The surface this binder covers on a diguanylate cyclase from Pseudoalteromonas espejiana has three parts: a hydrophobic stretch of strands, a helix bearing both oily and charged side chains, and the loops around them. The binder is a 116-residue nanobody, numbered sequentially along its chain rather than by an antibody scheme. Every structure and outcome here is a computed prediction, not a measurement.

Target sequence: MECGDDLAIILIDIDHFKLFNDRYGHVEGDLCLYNVAQAIACTVSRTEDFVARYGGEEFVVLLPQTDKQGALFIAEHIQKAIEELQIPHADSFTGYLTLSMGINAINKDVECAQKDFIKAADSALYYSKRQGRNCLALS

Starting binder sequence: QVQLQESGGGLVQAGGSLRLSCVASGRSISEDIVVWFRQAPGKERKFVAAILDGDTNYAESVKGRFTISRDNAKNTVHLQMNSLKPEDTAVYYCHSIDLGEKEHYWGKGTQVTVSS

Backbone model:
């Protein structure tokens, strides 16, 4: 297996989504998930880029031929797109729905053991939540 | 132990077709993102196609010619390659991303050679 594949991943959670559902109901929660999914997909525009929901409020973005800096650029645009939706969330400190994100990329010129590719992005996501949410972290 | 095994490669004339398979053992890949990459001699590994559930994406260079699909009953992902060109010559790898366990796996590759 060759090391250094050009592949980046962004793991995304909706902040305080259980509280959102508790306050607004599951019908509004489902609409929220749909609108967030659409905003992410519109931001991630290359034909080879892949956006999917993979848990209740978790999303994944897979960015072929993209390094960490390119992934950071995309993640920042996703954050802005969600901000522009202005989805009300009374239990969020901003009053609006926000996301937390964790980012990693396969490093094509480093040690070939890339077993931590997904786990590093997941750890970065966990860190961003512990920093107060509504942010993103690089691994 | 999880293993991915590619098959279906070989030598084919330009304009021909091949069907690659990526068979997983040790776990189900039905919930994974499965990606085909290819690597030509002396070049970087490049994205070809990806599938998650029914959602698919393709590199621009193969769109309309290649089709990715999955057969969950056989724990297999296929890449149907039509209208092959010499520039499609490469080793093709499958890559499976397990979002639940936060793991990923690579196959060992299968050679595709397209002669003019």

At the start, the binder's CDR1 and CDR2 loops gather around target Phe50, while CDR3 reaches from the strands to target Phe117, Ile118, Lys119 and Asp122 on the helix. Mutations always refer to the binder. Each round is compared with the current lead, the best design so far, beginning with the starting one.

## Round 1: position 102

Problem: Compare the Lys102Tyr variant with the current lead: which is predicted to bind more tightly?

Solution: The current lead, by a wide margin. Its CDR3 Lys102 lies against target Ile118, Lys119 and Asp122. Lysine offers a flexible hydrocarbon stem and a positive tip, a plausible match for a site both oily and acidic, whereas tyrosine is bulky and neutral. The variant cannot be placed reliably on the target, so this explanation is an inference.

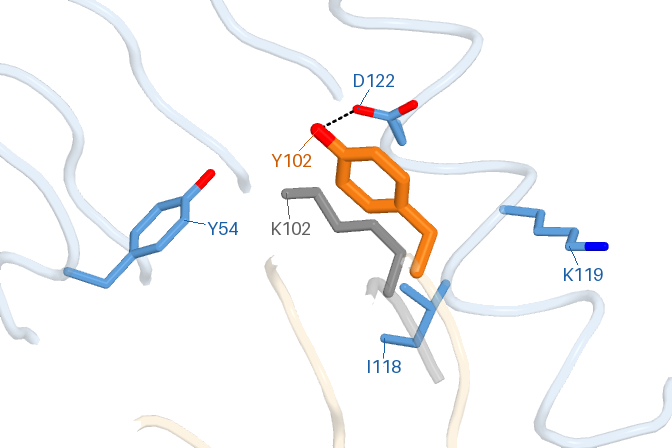
Lys102Tyr beside target Tyr54, Ile118, Lys119 and Asp122, with the old side chain gray, the new one orange and target residues blue. Dashes in these pictures mark polar contacts in a single prediction; the description keeps to bonds found in a majority of the models.

## Round 2: positions 55, 99 and 102

Problem: Does Asp55Asn/Leu99Glu/Lys102Ser give the target a stronger predicted partner than the current lead?

Solution: No, a much weaker one. In the lead, CDR2 Asp55 touches target Phe50, and CDR3 Leu99 rests on target Tyr54 and Val60. Glutamate brings a charge to that hydrophobic spot, while serine removes the reach and charge of Lys102. Either could hurt, but without a trustworthy pose or separate tests we cannot divide the blame.

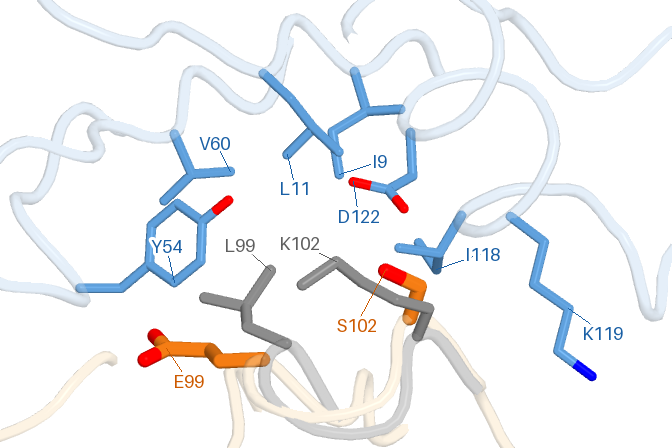
Lys102Ser and Leu99Glu, laid onto the earlier design's pose, near target Tyr54, Val60, Ile118, Lys119 and Asp122.

## Round 3: position 103

Problem: What would you expect if Glu103Tyr were applied to the binder?

Solution: Expect weaker binding. Glu103, in CDR3, forms a salt bridge with target Lys119, which neutral tyrosine cannot reproduce. Losing that charge pair is the likely cost, although the variant's position is too uncertain to tell us what the ring does.

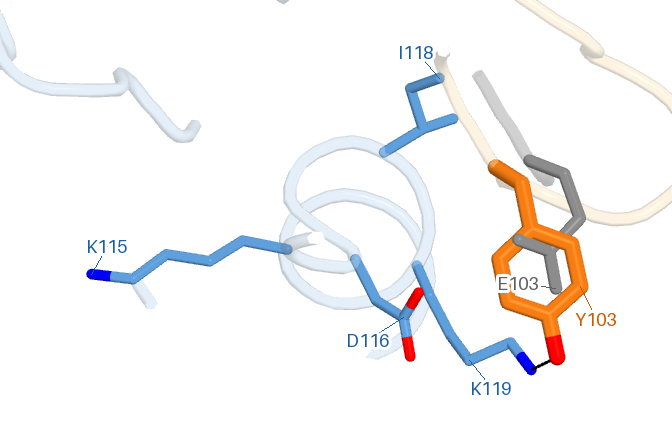
Glu103Tyr near target Lys115, Asp116, Ile118 and Lys119.

## Round 4: positions 33, 97 and 104

Problem: Pick the word for the predicted binding of Ile33Leu/Ile97Met/His104Tyr: stronger or weaker?

Solution: Stronger, and this variant becomes the current lead. In CDR1, Leu33 keeps isoleucine's contact with target Phe50 but loses Val60. In CDR3, Met97 touches target Leu62 and Ile118, as isoleucine did. Tyr104 gives up histidine's hydrogen bond to the target Gln114 backbone and its packing on Gln114 and Lys115, retaining Phe117 and Ile118. A larger ring may suit that hydrophobic pair, but this round alone cannot credit any one mutation.

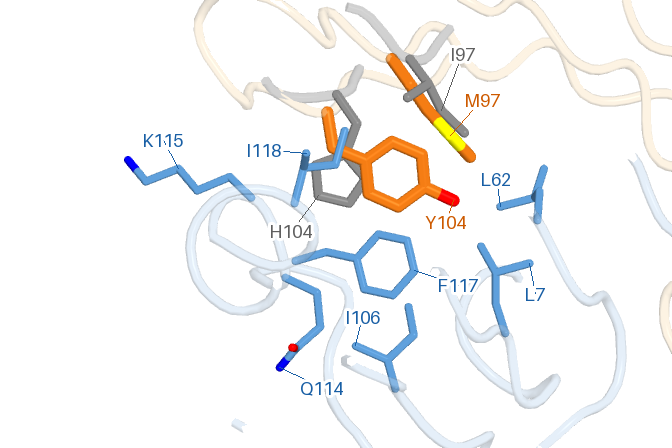
His104Tyr and Ile97Met among target Leu62, Gln114, Lys115, Phe117 and Ile118.

## Round 5: position 104

Problem: Set Tyr104His beside the current lead: which should bind more tightly?

Solution: The current lead is predicted to. Histidine recovers the backbone hydrogen bond to target Gln114 and touches Gln114, Lys115 and Phe117, but lets go of Ile118. Binder Glu103 also gains packing against target Lys119. This reversal isolates position 104 and suggests that tyrosine's fit against the helix is worth more than the hydrogen bond.

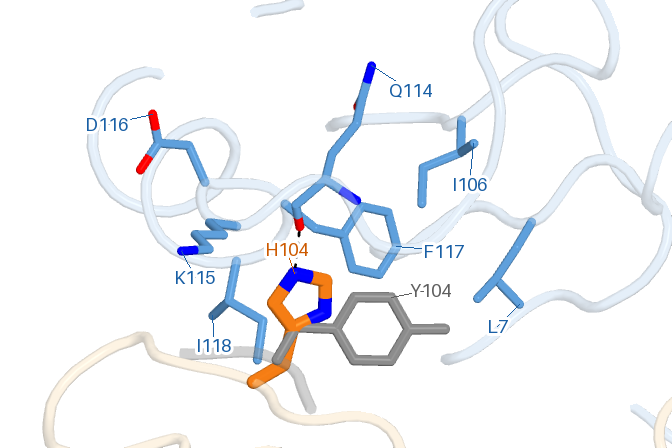
Tyr104His near target Gln114, Lys115, Phe117 and Ile118.

## Round 6: position 57

Problem: Would Asn57Ser make a stronger partner for the target?

Solution: No, a weaker one is predicted. The lead's Asn57, in CDR2, hydrogen-bonds to the backbone of target Thr47 and Asp49 and touches Phe50. The shorter serine keeps Phe50 but bonds to the target Glu48 backbone instead, and the binder shifts. The framework gains contacts, while CDR3 loses the salt bridge to target Lys119, Lys102's packing on target Ile118 and Tyr104's on target Phe117. A shorter side chain here seems to unsettle the far side of the interface.

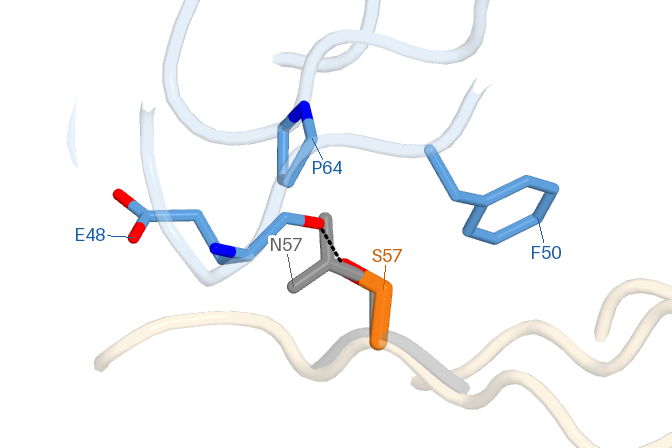
Asn57Ser, with the old binder laid onto the new pose, near target Glu48, Phe50 and Pro64.

## Round 7: positions 33, 55 and 104

Problem: What would you expect from Leu33Ile/Asp55Ser/Tyr104Phe?

Solution: Expect far weaker binding. In the lead, Leu33 sits on target Phe50, Asp55 grazes target Phe50 and Ala52, and Tyr104 meets target Phe117 and Ile118. The mutations move a branch, remove a charge and delete a hydroxyl, respectively. No dependable pose emerges, so contacts cannot show which matters most.

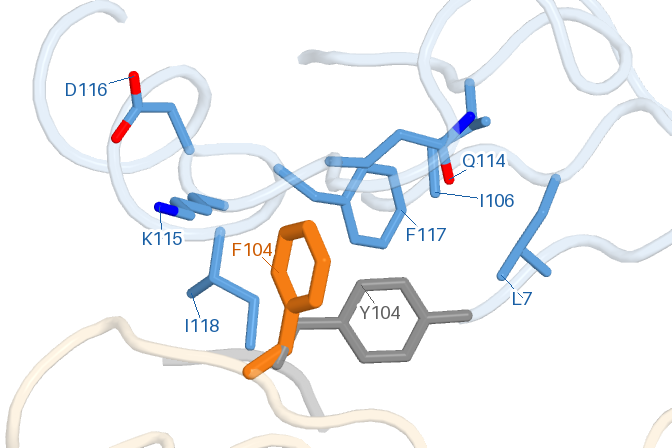
Tyr104Phe, one of this round's three mutations, near target Gln114, Lys115, Phe117 and Ile118.

## Round 8: position 104

Problem: Stronger or weaker: which describes the predicted binding of Tyr104Phe alone?

Solution: Weaker. Phenylalanine still meets target Phe117 but trades Ile118 for Gln114, and framework Glu44 picks up target Asp5. Like histidine, then, it falls short of tyrosine. The hydroxyl may help position the ring, though no hydrogen bond from it is seen. The drop is smaller than in round 7, suggesting that the other mutations there added to the loss.

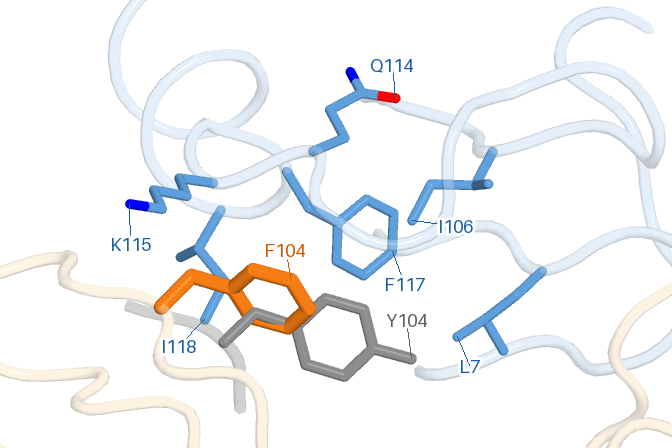
Tyr104Phe near target Leu7, Gln114, Phe117 and Ile118.

## Round 9: positions 33, 99 and 102

Problem: Which is predicted to hold the target more tightly, Leu33Val/Leu99Phe/Lys102Arg or the current lead?

Solution: The current lead, by far. Its Leu33 touches target Phe50, its Leu99 fits among target Tyr54, Val60 and Ile118, and its Lys102 now forms a salt bridge with target Asp122. The replacements preserve hydrophobicity or charge while changing size and shape. Shape may therefore matter, but the variant has no reliable placement and no single cause stands out.

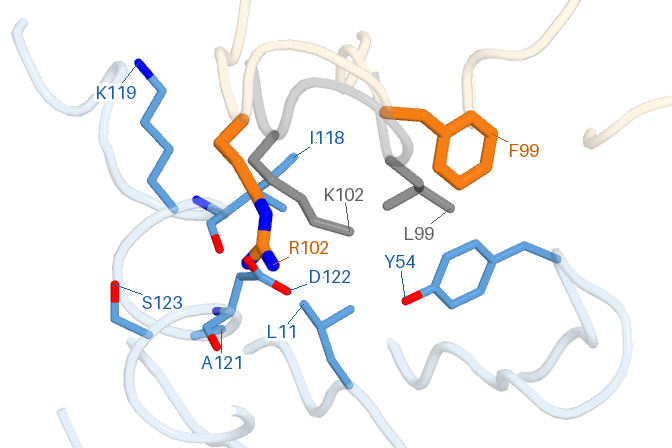
Lys102Arg and Leu99Phe, laid onto the earlier design's pose, near target Tyr54, Ile118, Lys119 and Asp122.

## Round 10: positions 58, 99 and 102

Problem: Does Tyr58Asn/Leu99Ala/Lys102Glu offer the target a stronger partner?

Solution: No, a far weaker one is predicted, with no convincing pose. CDR2 Tyr58 only brushes target Thr47 in the lead. Alanine removes most of Leu99's hydrophobic bulk, and Glu102 would put a negative charge beside target Asp122, where lysine makes a salt bridge. Both are plausible costs, though neither is isolated.

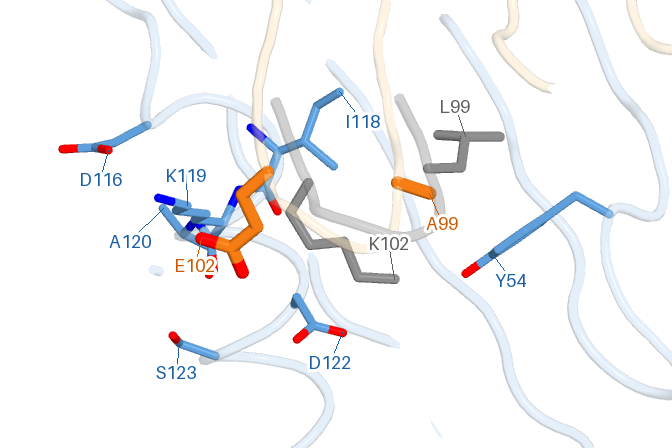
Lys102Glu and Leu99Ala, laid onto the earlier design's pose, near target Tyr54, Ile118, Lys119 and Asp122.

## Round 11: position 57

Problem: What would you expect if the binder carried Asn57Lys?

Solution: Expect stronger binding, and this variant takes over as the current lead. Lysine gives up asparagine's backbone hydrogen bonds and lies against target Thr47 and Phe50. Elsewhere, binder Arg45 gains target Met1 and Gly4, and binder His95 gains target Met1. The long stem probably supplies useful packing. Its charge may also suit a loop containing target Glu48 and Asp49, although no salt bridge appears.

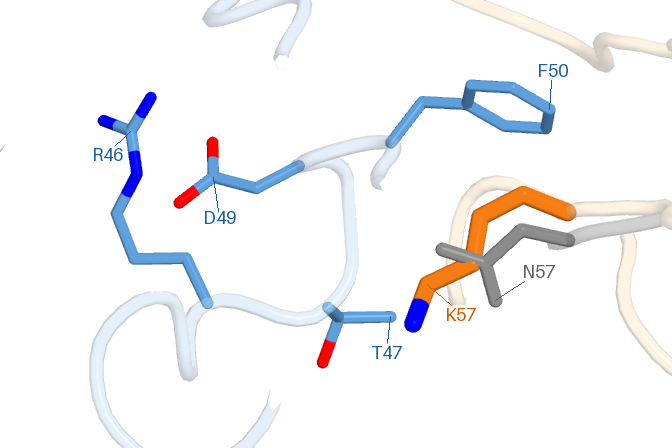
Asn57Lys near target Arg46, Thr47, Asp49 and Phe50.

## Round 12: positions 51, 55 and 104

Problem: Choose the word for the predicted binding of Ile51Val/Asp55Phe/Tyr104Arg: stronger or weaker?

Solution: Weaker, and greatly so. In the lead, CDR2 Ile51 skims target Phe50, Asp55 rests against it, and Tyr104 contacts target Ala113, Phe117 and Ile118. Phe55 might crowd its site, while Arg104 brings a charge to a hydrophobic patch near target Lys115. These remain guesses, since the mutations come together and the pose is unresolved.

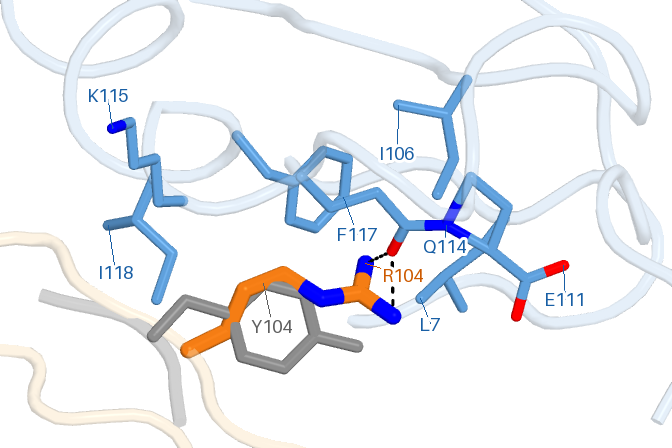
Tyr104Arg, one of this round's three mutations, near target Gln114, Lys115, Phe117 and Ile118.

## Round 13: position 103

Problem: Compare Glu103Leu with the current lead: which is predicted to bind better?

Solution: The current lead, by a large margin. Leucine loses the salt bridge to target Lys119 and leans on target Lys115 instead. Binder Trp106 loses its own contact with that Lys115, and binder Arg45 moves from target Gly4 to Asp5. Two neutral replacements have now fared worse, which suggests that position 103 needs its negative charge.

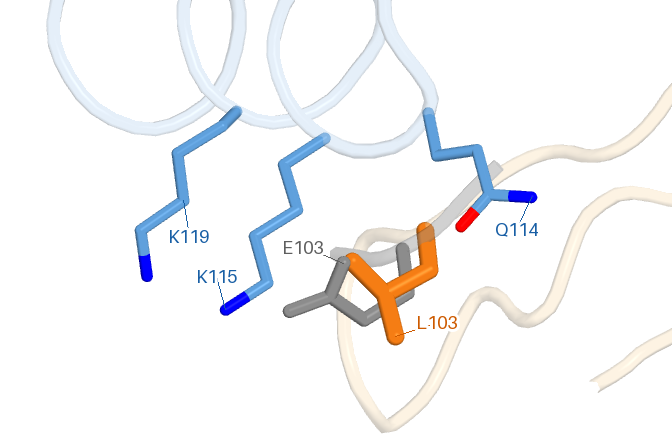
Glu103Leu near target Gln114, Lys115 and Lys119.

## Round 14: position 57

Problem: Would the target find a stronger partner in Lys57Thr?

Solution: No, a much weaker one is predicted. Threonine leaves target Thr47, hydrogen-bonds to the target Glu48 backbone and touches target Phe50 and Pro64. The binder shifts, gaining some framework contacts but losing those of Arg45 with target Met1 and Gly4. Serine made the same hydrogen bond and also moved the binder, so short hydroxyl side chains appear to favor a poorer pose.

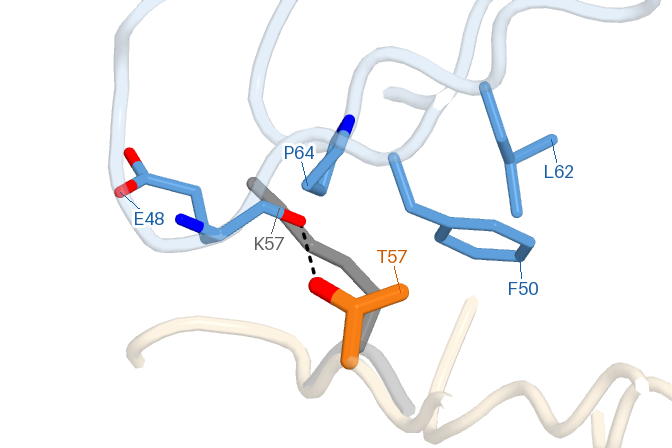
Lys57Thr, with the old binder laid onto the new pose, near target Glu48, Phe50, Leu62 and Pro64.

## Round 15: position 56

Problem: What would you expect from Thr56Ile?

Solution: Expect stronger binding, which makes this variant the current lead. Both threonine and isoleucine at this CDR2 position make only glancing contact with target Phe50, so direct contacts do not explain the gain. Neighboring Asp55 now packs against target Ala52, hinting that isoleucine may act by adjusting the loop.

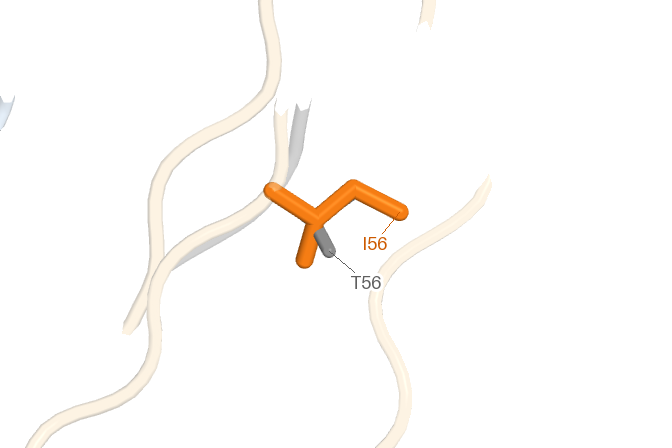
Thr56Ile, with no target residue close enough to be drawn.

## Round 16: position 97

Problem: Stronger or weaker: what is the prediction for Met97Tyr?

Solution: Much weaker. Methionine spans target Leu62 on a strand and Ile118 on the helix. Tyrosine keeps Ile118 but exchanges Leu62 for Phe117. Both isoleucine and methionine reach Leu62, so an aliphatic side chain probably fits this gap better than a broad, rigid ring.

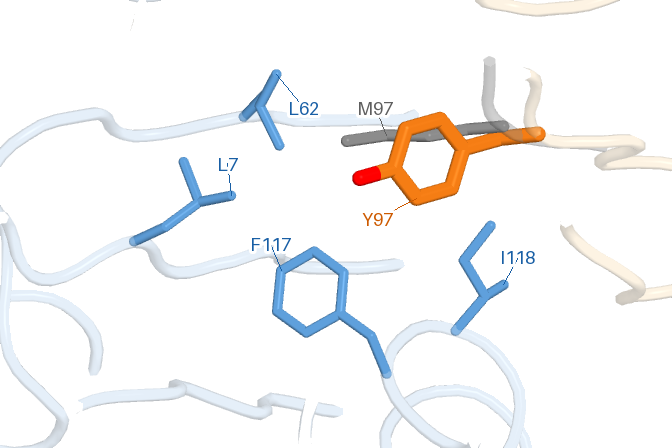
Met97Tyr near target Leu7, Leu62, Phe117 and Ile118.

## What the target favors

The best design comes from round 15 and carries Ile33Leu/Thr56Ile/Asn57Lys/Ile97Met/His104Tyr. It is predicted to bind far better than the starting design, with a confidently modelled interface.

Final binder sequence: QVQLQESGGGLVQAGGSLRLSCVASGRSISEDLVVWFRQAPGKERKFVAAILDGDIKYAESVKGRFTISRDNAKNTVHLQMNSLKPEDTAVYYCHSMDLGEKEYYWGKGTQVTVSS

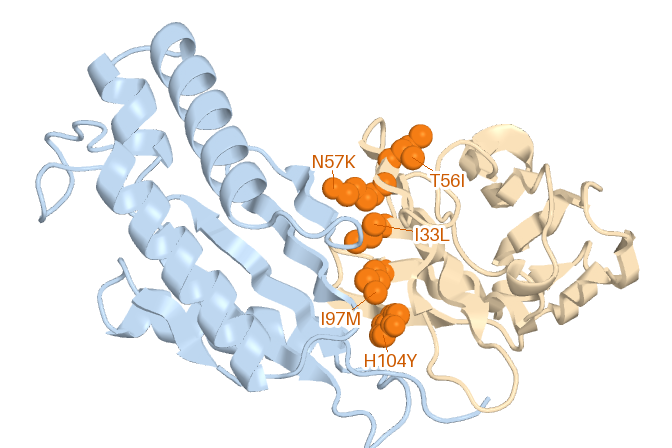
The whole final complex, with the target pale blue, the binder pale orange and side chains that differ from the start shown as orange spheres.

Along the target's helix, the predictions favor complementary charges: binder Lys102 facing target Asp122, and binder Glu103 facing target Lys119. Beside them, they favor tyrosine at binder position 104, against target Phe117, over histidine or phenylalanine. Between helix and strands, they favor aliphatic side chains, with binder Met97 on target Leu62 and Ile118, and binder Leu99 on target Tyr54, Val60 and Ile118, though position 99 is never tested alone.

Around target Phe50, the predictions favor a long lysine at binder position 57 and, apparently indirectly, isoleucine at 56. Binder Leu33 and Asp55 also cover this patch, but their individual contributions remain unknown. The changes to avoid, on these predictions, are short hydroxyl side chains at binder position 57, tyrosine at 97 or 102, and loss of the negative charge at 103.